# Mutating a nanobody against DnrO

The target is the bacterial protein DnrO.

Target sequence: MNIQRTLLTVALLTTVAIGAPASAAPASGTPATDSHQHAAATPTKLMLDHGKKWATDEPLRRNMGEIRTALVAKATAIHHATLTADDYKALGSLVEAHVANIVTECKLDPAADENLHLIVAELSSGADAMQGKSKTTPAAGAAQTVGAVNQYGRYFQHPGWKPID

Starting nanobody, numbered sequentially along the chain: QVQLQESGGGLVQPGGSLRLSCAASGSTFSVILYGWYRQAPGKQRELVAAILSSGFTKYADSVKGRFTISRDNAKNTVYLQMNSLKPEDTAVYYCTAIEGPIRKQYWGQGTQVTVSS

Modelled complex:
């Protein structure tokens, strides 16, 4: 469902013509900083629903919340890369259990589901690394998993959500 | 496109065993999960077991300890070993596959399992 085209270019017909002295400089003044909701053009291809976060269902919120709780409980050790190999494996296995629940239990609208599965791919990859199943180190896998959880909070409506620092 | 073909269903007495097979074909490289669901008459389809591409397995509480999902990557086939079968396990069993990251879900046609004296 990627809008494969289009984001495009096409419209430039108008003219330079007249009045638009290029104007503009964007007035946004401050740009832009954030008005680029399309920051979208984000490399991960995650998208908002016309500027709004996607709705979630109870299984999604439960499982993402439990992943967050487990990561928060280990946050200092993750930041300092001081977890043991067994601790990384346990976190990876926990993340996989919740990914399996999400994939089998969530019933989101198709567009939301496509965006969710980008998050799921990052979670799965991080879990593989934490379990030693990848060339990525366990510490990098844990950091990637934290990143995926924080991305979830930026794109999906989850009441009470706080990012992991 | 993923195609799924189940086999191995049948009639079995309580306490017996069956092994279901699901042969997957087509473009399976993007599949992130294979699973077995079942639907008894008048009931909603429910998850029985799932296996992630990583090998992680998930089971419904009602079948834990009795059923085992496994995958043979060389044969591209998913199995459900069902032991200690009970009349409550009687259902049509469906194989499913889920692709990602752009999600699509595929289903087999189902195979009947009947547990009856």
């Amino acid at each position: 469902m990627n809008i494969q085209r289009t984001l495009l270019t096409v419209a430039l017909l108008t003219t330079v013509a007249i009045g638009a002295p290029a104007s503009a400089a964007p007035a946004s003044g401050t740009p832009a900083t954030d008005s680029h909701q399309h920051a979208a053009a984000t490399p991960t291809k995650l998208m908002l629903d016309h500027g709004k976060k996607w709705a979630t269902d109870e299984p999604l919120r439960r499982n993402m919340g439990e992943i967050r709780t487990a990561l928060v409980a280990k946050a200092t050790a993750i930041h300092h890369a001081t977890l043991t190999a067994d601790d990384y494996k346990a976190l990876g296995s926990l993340v996989e259990a919740h990914v399996a629940n999400i994939v089998t239990e969530c019933k989101l609208d198709p567009a939301a589901d496509e965006n969710l599965h980008l998050i799921v791919a990052e979670l799965s990859s991080g879990a593989d690394a934490m379990q030693g199943k990848s060339k990525t180190t366990p510490a990098a896998g844990a950091a990637q998993t934290v990143g995926a959880v924080n991305q979830y909070g930026r794109y999906f409506q989850h009441p009470g959500w706080k990012p992991i620092d | 496109q993923v195609q799924l073909q189940e086999s191995g269903g049948g009639l079995v007495q309580p306490g017996g065993s069956l092994r279901l097979s699901c042969a997957a074909s087509g473009s399976t490289f993007s599949v992130i999960l294979y699973g077995w669901y079942r639907q008894a008459p008048g009931k909603q389809r429910e998850l029985v077991a799932a296996i992630l591409s990583s090998g992680f397995t998930k089971y419904a509480d009602s079948v834990k300890g009795r059923f085992t999902i496994s995958r043979d990557n060389a044969k591209n086939t998913v199995y459900l070993q069902m032991n200690s079968l009970k009349p409550e396990d009687t259902a049509v069993y469906y194989c499913t596959a889920i692709e990602g990251p752009i999600r699509k879900q595929y289903w087999g046609q189902g195979t009947q399992v009947t547990v009856s004296s």

All structures and binding outcomes here are computed predictions, not measurements.

## The CDR loops around target V103 and A100

For the I32Y/F56E variant, predicted affinity falls far below that of the starting design. Originally, I32 in CDR1 rests on target V103, and F56 in CDR2 covers target E96, A97 and A100. The variant cannot be placed reliably. Glutamate may be repelled by target E96, or tyrosine may be too bulky.

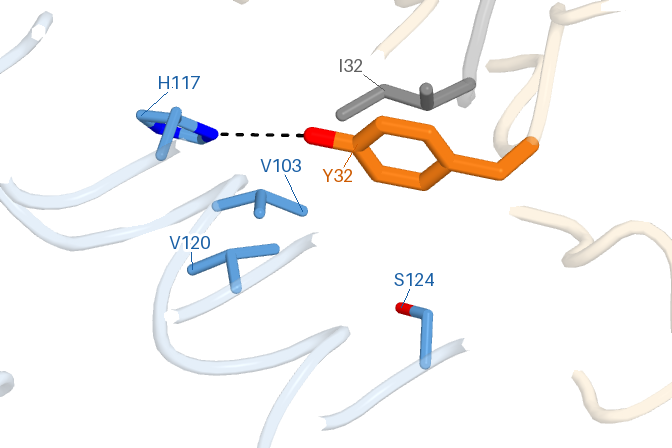
I32Y near target V103, H117 and V120, with the old side chain gray, the new one orange and target residues blue. The close-ups each come from a single predicted structure, whose polar contacts are dashed; the discussion ignores those that don't recur across predictions.

With I32S and R103Q, the nanobody is predicted to bind much more loosely. R103 in CDR3 normally lies against target D113 and H117, forms a salt bridge with D113 and hydrogen-bonds to the backbone of target V103. No dependable pose emerges, but glutamine lacks the charge and serine offers little nonpolar surface, so both could contribute.

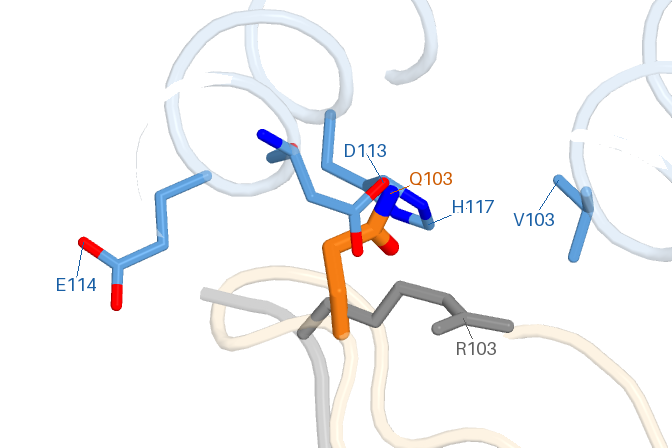
R103Q, overlaid on the earlier pose, near target V103, D113 and H117.

With L33A in CDR1 and Q105F in CDR3, binding is expected to increase, making this variant the current lead. L33 sat against target V103 and T104, whereas alanine only grazes V103. Q105 had no stable contact, and phenylalanine now brushes both residues.

The nanobody also shifts: its P101 gains target E114 and H117, and its I102 gains target P110, while framework L47 leaves target T104 and R103 leaves target H117. The benefit may come from this reseating of CDR3, though neither mutation can be credited alone.

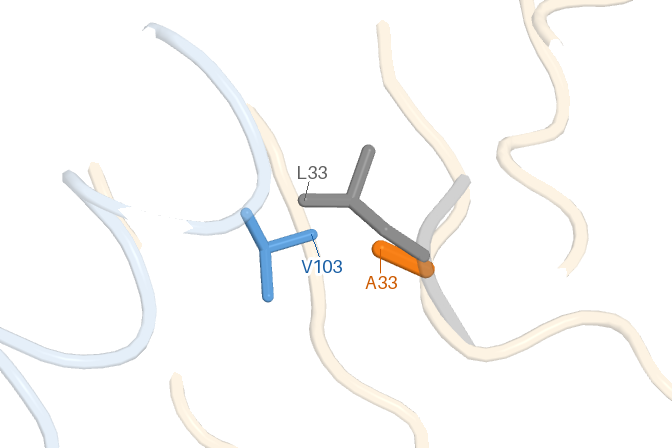
L33A beside target V103, with the old binder overlaid on the new pose.

## CDR2 and the target helix from E96 to E105

Adding S53L and K58Y, both in CDR2, sharply reduces predicted binding relative to the current lead. S53 has no regular partner, but K58 lies on target A100, hydrogen-bonds to N101 and T104, and pairs with the charge of E105. The new pose is uncertain, although tyrosine's inability to keep that salt bridge is a plausible cause.

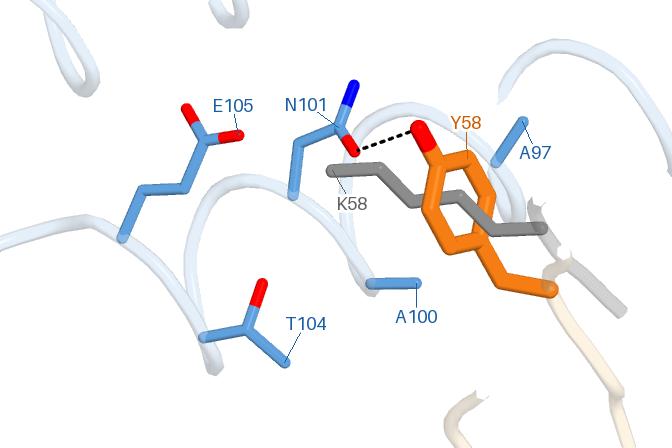
K58Y among target A100, N101, T104 and E105.

A50F and S53D leave the modelled hold on the target far looser. In CDR2, A50 only skims target T104, and phenylalanine presses against it. The new aspartate lightly touches target I3 and T6, and the pose moves. These added contacts do not explain the loss.

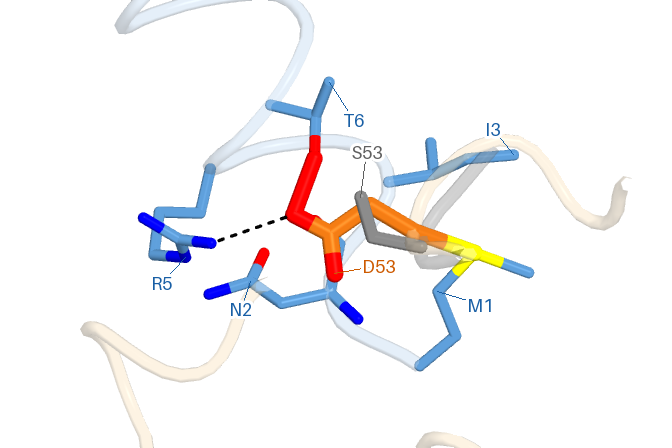
S53D near target I3, R5 and T6.

For the I32L/L52R variant, predicted binding strength shrinks greatly. In the current lead, I32 meets target V103 and L52 in CDR2 meets target A100, both nonpolar pairings. The variant finds no convincing placement. A long, charged arginine probably suits the alanine surface poorly, though leucine's different branching may also matter.

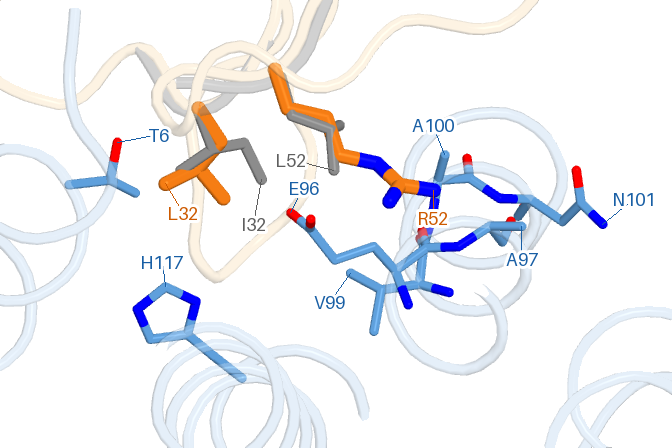
L52R and I32L, overlaid on the earlier pose, with target E96, V99, A100 and H117.

For the S54A/I98Q variant, computed affinity drops steeply, and the pose is unresolved. Alanine removes the hydroxyl with which S54 in CDR2 hydrogen-bonds to target E96. Glutamine puts a polar amide where I98 in CDR3 nestles against target V103 and T104. Either change could be costly.

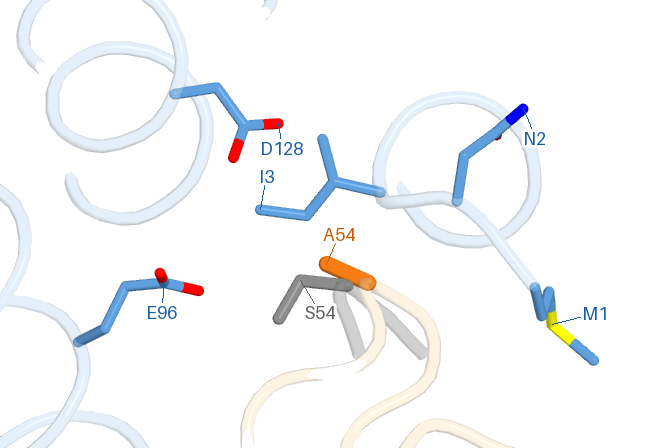
S54A, overlaid on the earlier pose, near target E96 and D128.

## CDR3 and the target surface around D113

Once S53T and R103S are introduced, the nanobody is predicted to bind far less tightly. Binder position 53 makes no lasting contact either way. In the current lead, R103 lies against target V103, C106 and D113, hydrogen-bonding to the backbones of the first two and forming a salt bridge with the third.

Serine hydrogen-bonds only to target D113, and as the pose shifts, binder I102 loses target P110. Hydrogen bonding alone seems a poor substitute for arginine's reach and charge.

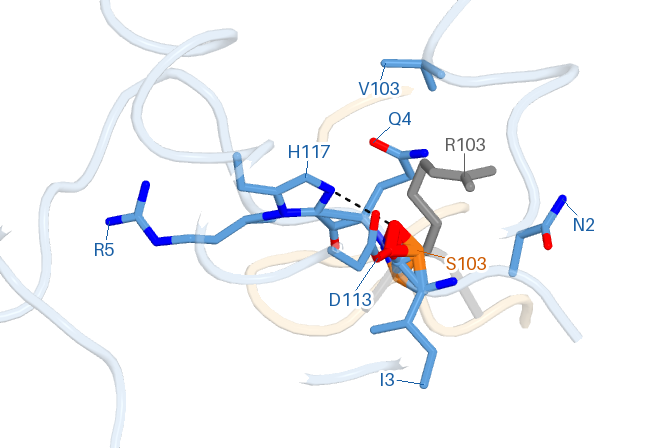
R103S with target V103, D113 and H117.

With L52T and R103T, binding is expected to decrease markedly. There is no trustworthy pose to inspect, but threonine is probably too short for either job: covering target A100 as leucine does, or linking target D113 to the nearby backbone as arginine does.

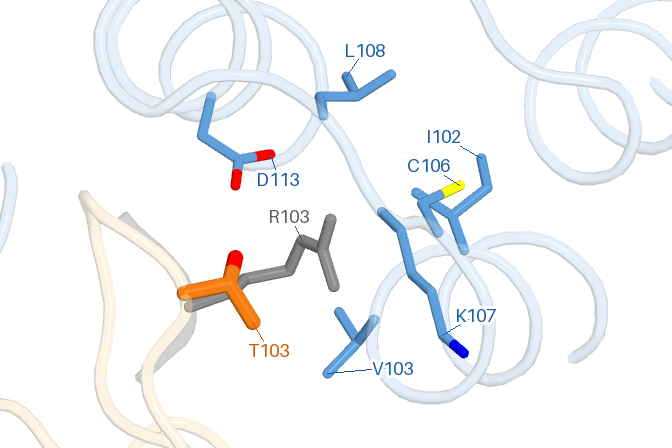
R103T, overlaid on the earlier pose, near target V103, C106 and D113.

Together, V31T and I102Y improve predicted binding, and they join L33A and Q105F in the current lead. Position 31 in CDR1 has no consistent target contact before or after. In CDR3, tyrosine keeps isoleucine's packing against target P110 and E114 and adds a hydrogen bond to E114. A ring tipped with a hydroxyl plausibly suits this proline and glutamate pair, although the pose also shifts and V31T could act indirectly.

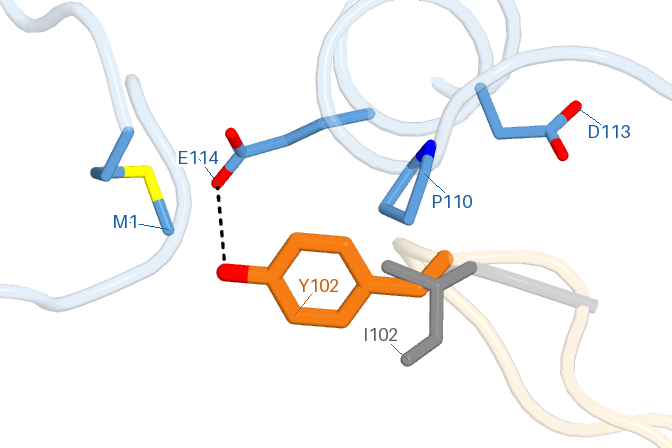
I102Y beside target P110, D113 and E114.

S54G and R103E leave the predicted grip much weaker than the current lead's, with no well-defined pose. Glycine gives up the side-chain hydrogen bond to target E96. Glutamate reverses the charge facing target D113, probably turning attraction into repulsion, and its side chain cannot donate hydrogen bonds to the target backbone.

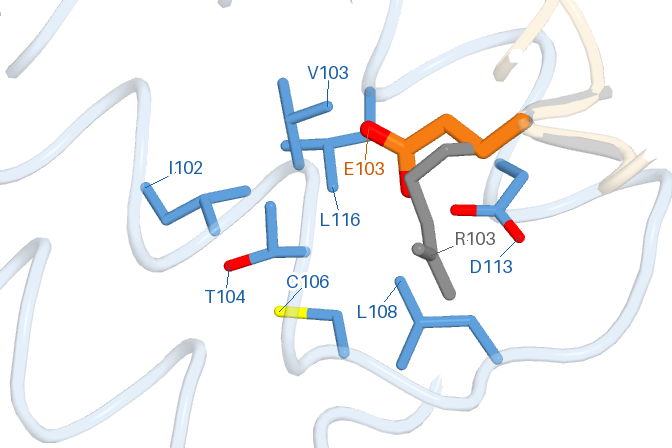
R103E, overlaid on the earlier pose, near target V103, C106 and D113.

## Packing surfaces from target E96 to H117

For the F56L/I98Y variant, modelled binding strength declines severely, and the binding geometry is unclear. Leucine remains nonpolar but lacks the flat face that F56 spreads over target E96, A97 and A100. Tyrosine may crowd the spot where I98 fits against target V103 and T104.

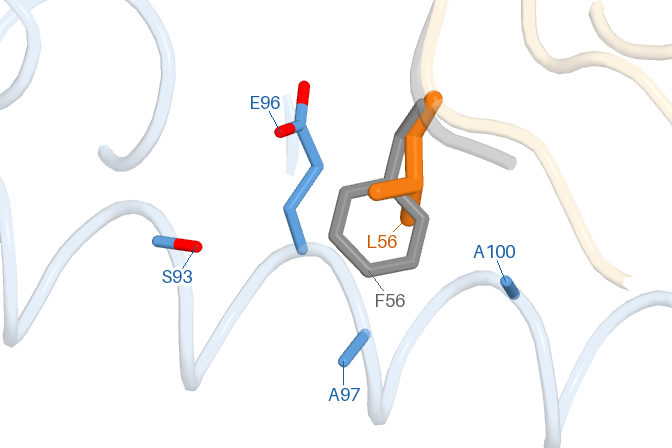
F56L with target S93, E96, A97 and A100.

For the Y102W/R103W variant, predicted affinity falls a long way. In a shifted pose, binder W102 still leans on target E114 but loses the hydrogen bond to it and the contact with P110. Binder W103 keeps a bond to the backbone of target V103 and spreads across V103, D113, L116, H117 and V120, yet forfeits the salt bridge and the bond to target C106. Broader packing apparently fails to repay the lost polar interactions.

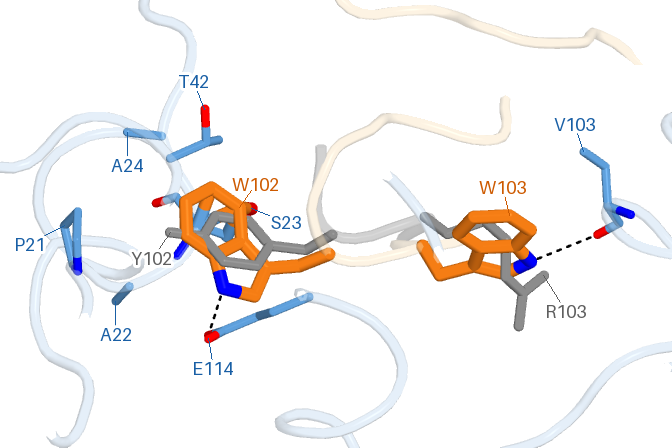
R103W and Y102W near target V103 and E114, with the old binder overlaid on the new pose.

Carrying F56N and F105T, the nanobody is expected to bind much more weakly. Asparagine retains target E96 but loses A97 and A100. F105 rests on target T104 in the current lead, whereas threonine finds no steady partner. The pose moves, breaking the hydrogen bonds from binder S54 to target E96 and from binder Y102 to target E114. One or both rings may therefore help align polar contacts elsewhere.

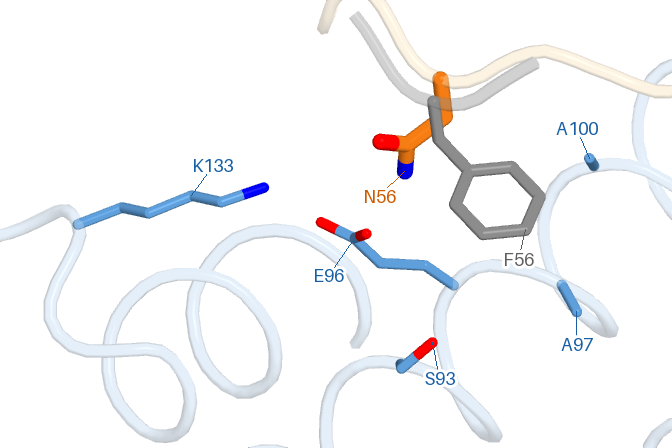
F56N near target E96, A97 and A100.

With I32W and F105L, binding is expected to decrease heavily. Tryptophan keeps the contact with target V103 and reaches H117, while leucine loses target T104. As the nanobody shifts, its L47 regains T104, but its R103 stops packing against target V103. The bulky tryptophan may displace CDR3, or the missing F105 ring may matter more.

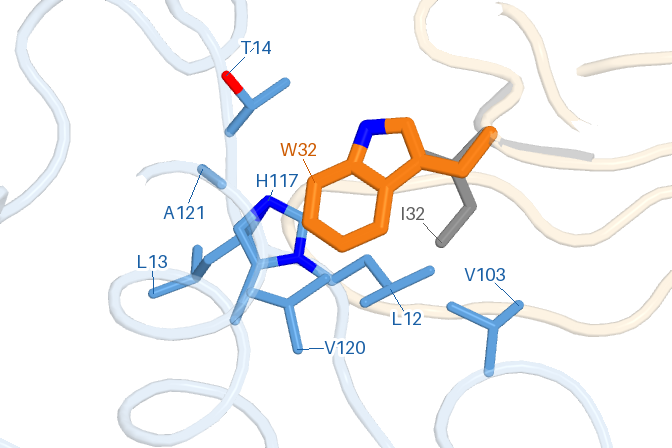
I32W near target V103, H117 and V120, with the old binder overlaid on the new pose.

L52V and F56H greatly reduce predicted binding. Valine still meets target A100 in the altered pose, but histidine keeps only target A97, losing E96 and A100. A smaller, more polar ring probably covers this helix less well, though the shorter valine may share responsibility.

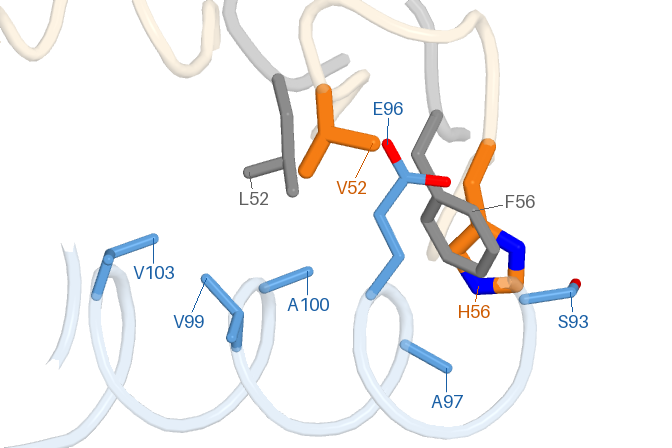
F56H and L52V with target E96, A97 and A100.

## The interface as a whole

The best design carries V31T, L33A, I102Y and Q105F. It is predicted to bind far better than the starting nanobody, and its interface is modelled with confidence.

Final sequence: QVQLQESGGGLVQPGGSLRLSCAASGSTFSTIAYGWYRQAPGKQRELVAAILSSGFTKYADSVKGRFTISRDNAKNTVYLQMNSLKPEDTAVYYCTAIEGPYRKFYWGQGTQVTVSS

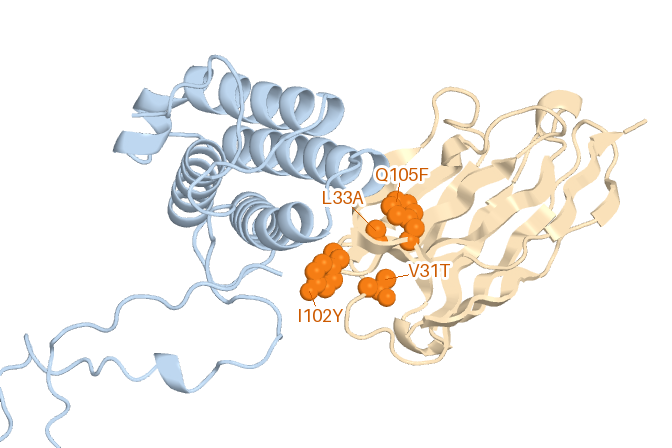
The final complex, with the target pale blue, the binder pale orange and the mutated side chains as orange spheres.

Because every variant changes two residues, preferences at single positions are inferences. Along the target's E96–E105 helix, the predictions favor nonpolar packing from binder I32, L52, F56, I98 and F105, with a small alanine at 33 accompanying F105. Two polar anchors complete this patch: the S54 hydroxyl for target E96, and the positive K58 for target N101, T104 and E105.

Around target P110–H117, they favor proline at binder position 101, a tyrosine at 102 that both packs and hydrogen-bonds, and an arginine at 103 that joins target D113 to the backbone of V103 and C106.

The predictions argue against replacing binder F56 or R103, since every variant that does so fares far worse. They also discourage removing the polar anchors, putting charged or polar groups on the nonpolar patch, and adding bulk at binder positions 32, 50 or 98, even when it brings new contacts.